Side-chain replacements in a minibinder against a Pseudomonadota carrier protein

The starting design is a helical minibinder of 92 residues that lays its first helix across the target, a carrier domain-containing protein from Pseudomonadota. Nothing here is measured: the structures are predicted, and each outcome comes from comparing the computed interfaces.

Target sequence: METAARYSGSKELDIKKEVLAILDEVLSLGGRVSGFDDETPLLGAVPELDSMAVVGVINMLEERFGFIVEDDEIDGSAFATVGSLVEFVAAKLG

Starting design: SESRRERRERRRRKELRIAAKIALDEFDMIKARVEAAAASGSEEDRRAVEAVIRSSKRSNPELYRELKAIGGDYEALIRKVEERIRELRRLL

In silico complex, binder last:
């Protein structure tokens, strides 16, 4: 039970942890994601996140979560904040 | 069945289309701010144009340099942004 309780966090919390790790890795933020929360703006606010970096983040999301993002499923609104990106990933995992 | 080259090419095209969609959202925002400033002439709208151009410095530094070089000529800014929008739409 202790092991199960330790790992039994919400599915959305686990997604957020992975999304933050992906952002940190792809954008080389050096651990700066420890200060991020759901309201943290991304596109237009994080200088490392340009349109090509968005592609890198999507590729890593596909690899880590095992889904495919088609170009008609996504636009800049998914990258507005950490929260919006987590919601996009949660919806793909449904 | 799709070959390895065909898979790489299809993925590259998808990647380019996603990047173009993200850039289009930024270009639309810049255009809207410049149009508002041209219409109002207000100091508030002038600052909003400067702010939105400056925000592109990080996300699209080539666009930032082009718009910065044009400066405060709002008609020229609109023309440049419209040119870039047309280019990106051809990729989609």
């Amino acid at each position: 039970m202790e092991t199960a309780a330790r790992y039994s966090g919400s599915k959305e919390l686990d997604i957020k942890k992975e999304v933050l790790a992906i952002l940190d890795e792809v954008l080389s933020l050096g651990g700066r994601v420890s200060g991020f929360d759901d309201e943290t703006p991304l596109l237009g606010a994080v200088p490392e996140l340009d349109s090509m970096a968005v592609v890198g983040v999507i590729n890593m999301l596909e690899e880590r979560f095992g889904f495919i993002v088609e170009d008609d499923e996504i636009d800049g609104s998914a990258f507005a904040t950490v929260g919006s990106l987590v919601e996009f990933v949660a919806a793909k995992l449904g | 069945s799709e070959s390895r080259r065909e898979r790489r090419e299809r993925r590259r095209r998808k990647e380019l289309r996603i990047a173009a969609k993200i850039a289009l959202d930024e270009f639309d925002m810049i255009k809207a701010r410049v149009e508002a400033a041209a219409a109002s002439g207000s100091e508030e709208d002038r600052r909003a144009v400067e702010a939105v151009i400056r925000s592109s410095k990080r996300s699209n530094p080539e666009l930032y340099r082009e718009l910065k070089a044009i400066g405060g000529d709002y008609e020229a800014l609109i023309r440049k942004v419209e040119e870039r929008i047309r280019e990106l739409r051809r990729l989609l």

Along that helix, the binder's Ile18 rests against the target's Ile58, Asp71 and Ile74, while its Ile22 meets target Leu43, Ser51, Val54 and Asp75. Polar contacts flank them. Binder Lys14 forms a salt bridge with target Glu62, and binder Lys14, Lys21 and Asp25 hydrogen-bond to the target's backbone. Each new design is built on the best so far, the current lead, and compared with it.

The first replacement, I18Y, puts an aromatic ring where isoleucine lies against target Ile58, Asp71 and Ile74. Predicted binding is far weaker. The binder can no longer be placed with confidence, which suggests that tyrosine is too bulky for this spot.

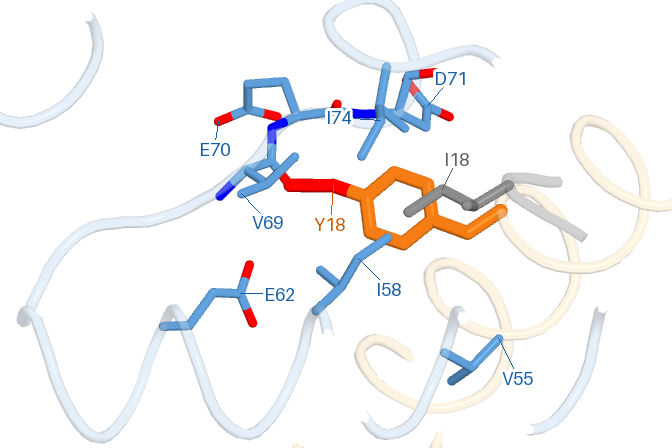
I18Y, with the old side chain in gray, the new one in orange and target residues, including Ile58, Asp71 and Ile74, in blue. Each close-up shows one of several predicted models, with close polar atoms joined by dashes; the description keeps to bonds found in a majority of the models.

N60D alters a binder loop residue that has no lasting contact with the target. The calculation favors it, and it becomes the current lead. Aspartate makes no lasting contact either, so the contacts do not explain the gain.

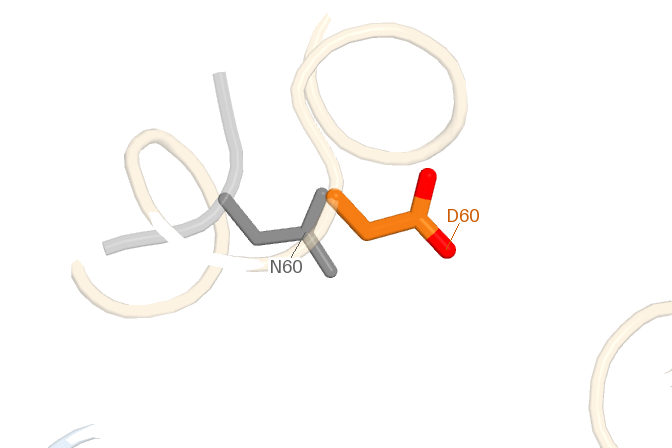
N60D, with the old binder laid onto the new pose and no target residue near enough to draw.

E15D shortens a first-helix glutamate that leans on target Val55 and hydrogen-bonds to Asn59. Predicted binding is essentially unchanged, and the current lead stays. Aspartate still meets Val55 but loses the hydrogen bond, which therefore seems dispensable.

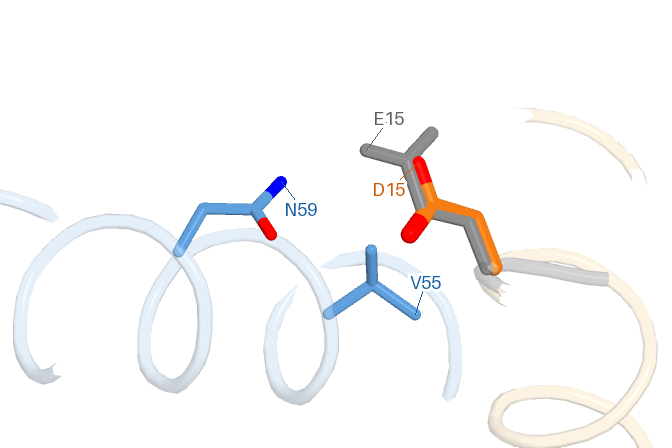
E15D beside target Val55 and Asn59.

S59A removes the hydroxyl from a loop serine that only grazes target Asp50 and Ser51. The calculation is indifferent, so serine remains. Alanine sits against Asp50, implying that the hydroxyl contributes little.

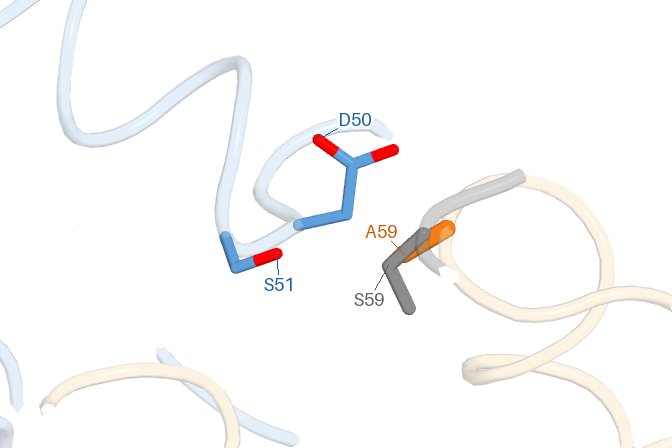
S59A with target Asp50 and Ser51.

E15S returns to the glutamate that contacts target Val55 and Asn59. Predicted binding is weaker. Serine keeps the Val55 contact and lacks the hydrogen bond, just as aspartate does, so the difference may lie in the lost negative charge or the smaller size.

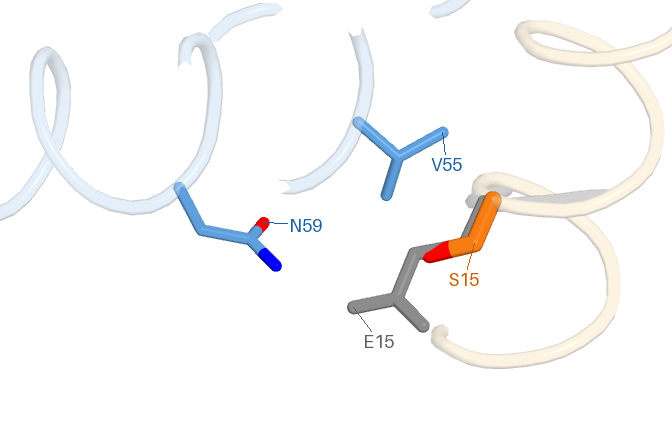
E15S beside target Val55 and Asn59.

A23I enlarges a first-helix alanine that just brushes target Ser51. The design comes out level with the current lead and is set aside. Isoleucine presses on Ser51 and binder Arg58 gains a hydrogen bond to the backbone of target Pro47, but binder Asp25 stops packing against target Gly76. These shifts may cancel.

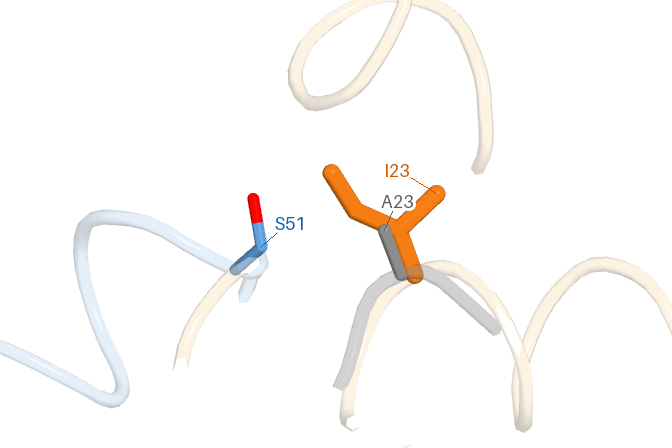
A23I next to target Ser51.

R58S replaces the loop arginine that forms a salt bridge with target Asp50. Predicted binding holds about steady, and arginine is retained. Serine lies against Asp50 and hydrogen-bonds to it, apparently an adequate substitute for the charge pair.

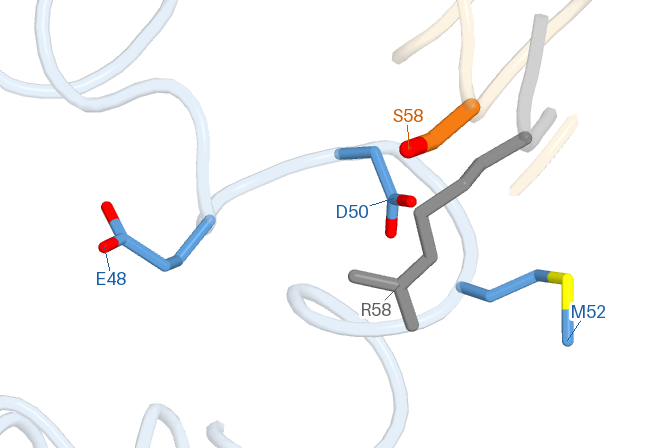
R58S with target Glu48, Asp50 and Met52.

R17K swaps one positive side chain for another where the first helix meets target Asp71. The calculation has no real preference, and the current lead stands. Lysine touches Asp71 too, so either long, basic residue seems to suit this acidic neighbor.

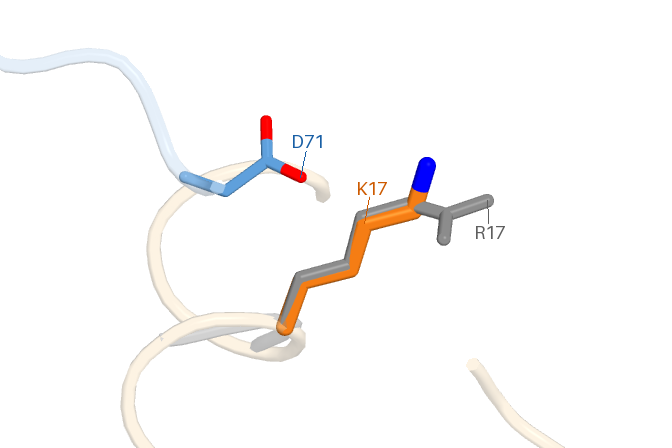
R17K beside target Asp71.

A51V adds bulk to an alanine in the binder's second helix that makes no consistent target contact. Predicted binding is far stronger, and this design, which also carries N60D, becomes the current lead. Valine reaches target Ala45, binder Arg54 now meets target Pro47, and binder Ser59 meets target Met52, although binder Lys21 loses its packing against target Asp75. The larger nonpolar group probably helps seat the second helix on this target loop, widening the interface.

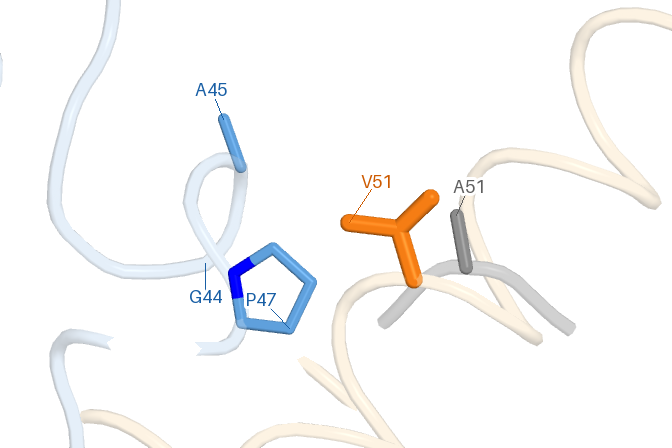
A51V with target Gly44, Ala45 and Pro47, the old binder laid onto the new pose.

The next design pairs A19K with S55D. Binder Ala19, in the first helix, rests on target Ser51, while binder Ser55, in the second, skims target Pro47, Leu49 and Asp50. The pair is strongly disfavored by the calculation, and no reliable arrangement of the complex emerges. Lysine may be crowded, or aspartate repelled by Asp50, but their effects cannot be separated.

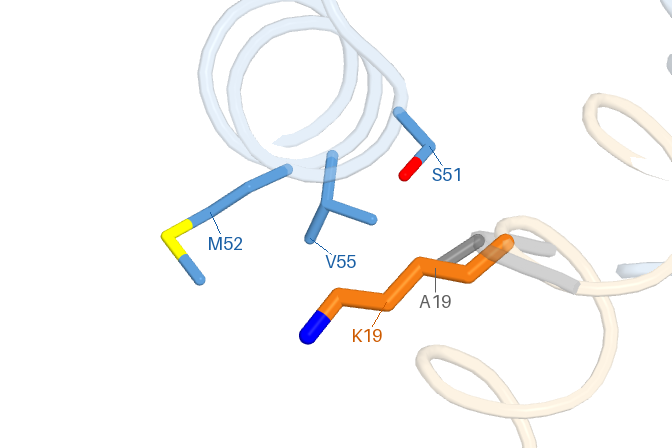
A19K with target Ser51, Met52 and Val55.

R58K and S59T change adjacent binder loop residues: the arginine paired with target Asp50, and the serine lying against target Asp50 and Met52. Together they give weaker predicted binding. Lysine keeps the salt bridge, but threonine loses Met52 and only grazes target Asp50 and Ser51, and binder Arg54 leaves target Pro47. Looser packing is a plausible cause, though neither replacement is tested alone.

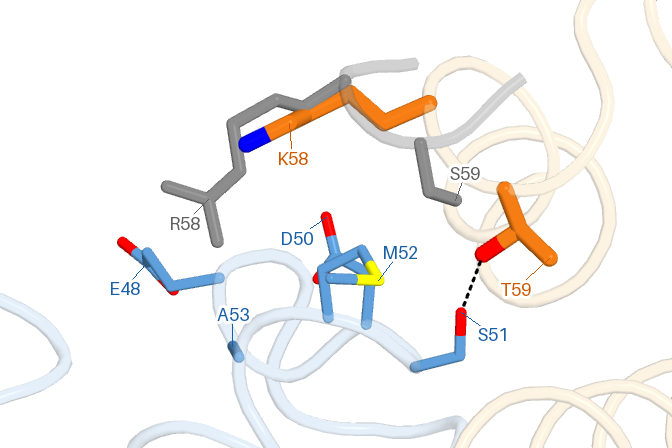
R58K and S59T among target residues including Asp50, Ser51 and Met52.

E26K reverses the charge of a first-helix residue resting on target Leu43, and S55F, in the same design, enlarges the serine near target Pro47, Leu49 and Asp50. Predicted binding is much weaker. Lysine still meets Leu43, phenylalanine covers target Gly44, Ala45 and Pro47, and binder Lys21 regains target Asp75. However, binder Val51, Arg54 and Ser59 lose the contacts that came with A51V. The ring may displace its neighbors, though the charge reversal could also contribute.

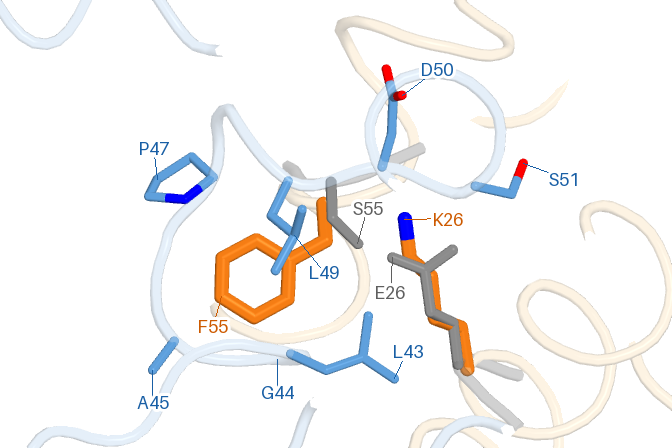
S55F and E26K among target residues including Leu43, Gly44, Ala45 and Pro47.

E26Q and A32D both fall in the first helix, at the glutamate on target Leu43 and at an alanine with no regular target contact. The calculation strongly favors this design, and both replacements join the current lead. Glutamine keeps Leu43 and adds a hydrogen bond to the backbone of target Leu49, while binder Lys21 again lies against target Asp75. An amide can donate a hydrogen bond where a carboxylate cannot, and it removes a negative charge near an acidic target. That could explain the gain, but binder Asp32, though it makes no regular contact, may share the credit.

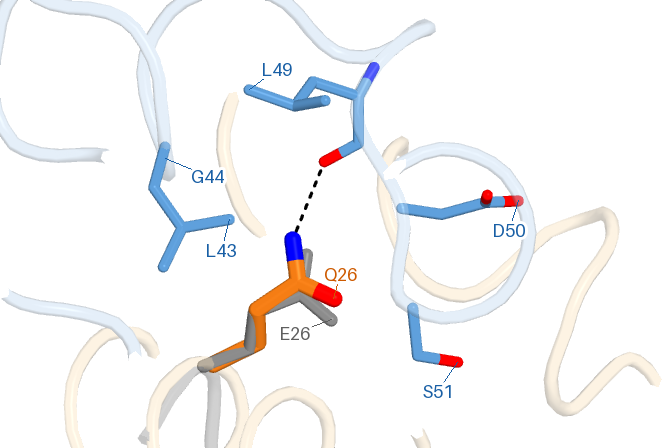
E26Q with target residues including Leu43 and Leu49.

R11Q neutralizes a first-helix arginine that forms a salt bridge with target Glu62. Predicted binding is about the same, so arginine stays. Glutamine hydrogen-bonds to target Asn59 instead, perhaps a roughly even trade.

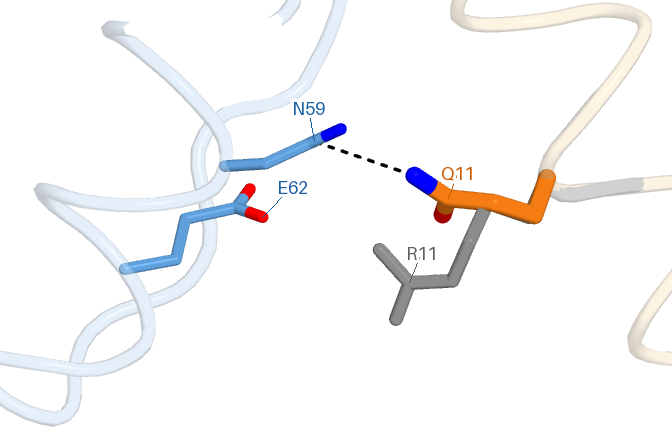
R11Q with target Asn59 and Glu62.

S55V changes only the second-helix serine, which now lightly touches target Pro47 and Asp50. The design is heavily disfavored by the calculation. Valine makes the same faint contacts, so these offer no explanation. The site may need a small side chain or the hydroxyl itself.

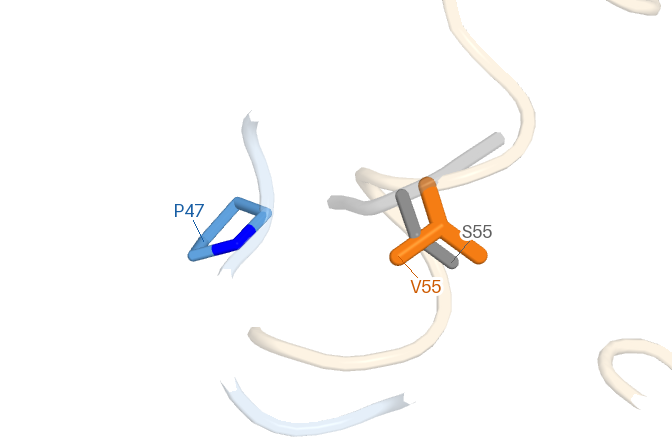
S55V beside target Pro47.

A76G removes a methyl group in the binder's fourth helix, at a position with no persistent target contact. Predicted binding hardly moves, and the replacement is not kept. Glycine likewise stays clear of the target. The salt bridge from binder Arg11 to target Glu62 disappears, another hint that it matters little.

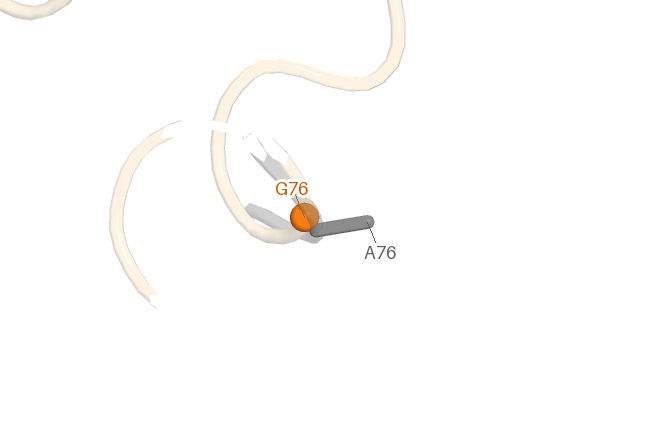
A76G, with no target residue near enough to draw.

The best design overall carries E26Q, A32D, A51V and N60D. Its predicted binding is far stronger than that of the starting design, and its interface is modelled with confidence.

Final design: SESRRERRERRRRKELRIAAKIALDQFDMIKDRVEAAAASGSEEDRRAVEVVIRSSKRSDPELYRELKAIGGDYEALIRKVEERIRELRRLL

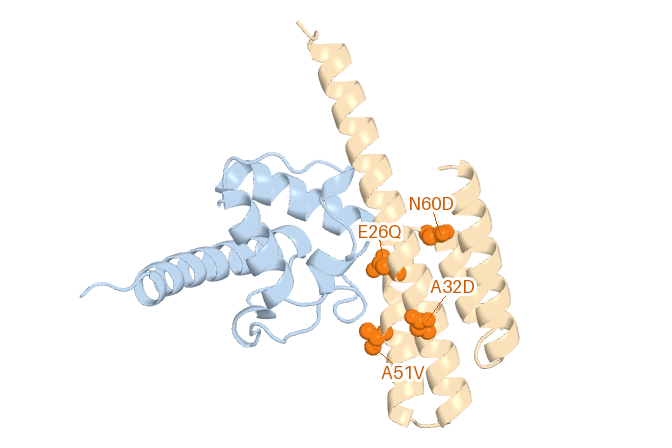
The whole final complex, with the target in pale blue, the binder in pale orange and side chains that differ from the start as orange spheres.

Against this target, the predictions favor a first helix with aliphatic side chains at its center: binder Ile18 against target Val55, Ile58 and Ile74, and binder Ile22 against target Leu43 and Val54. Around them, binder Lys14, Lys21 and Asp25 hydrogen-bond to the target's backbone, although they, like Ile22, are never varied. The calculation prefers an acidic residue to serine at binder position 15, accepts either arginine or lysine at 17, and favors glutamine at 26 together with aspartate at 32.

The predictions also favor a second patch, with binder Val51 on the target loop at Ala45 and Pro47, serine kept at binder position 55, and a polar partner for target Asp50 at 58. Aspartate at 60 helps for reasons the contacts do not reveal. The replacements to avoid are tyrosine at 18, serine at 15 and valine at 55, along with the pairs A19K with S55D, E26K with S55F, and R58K with S59T.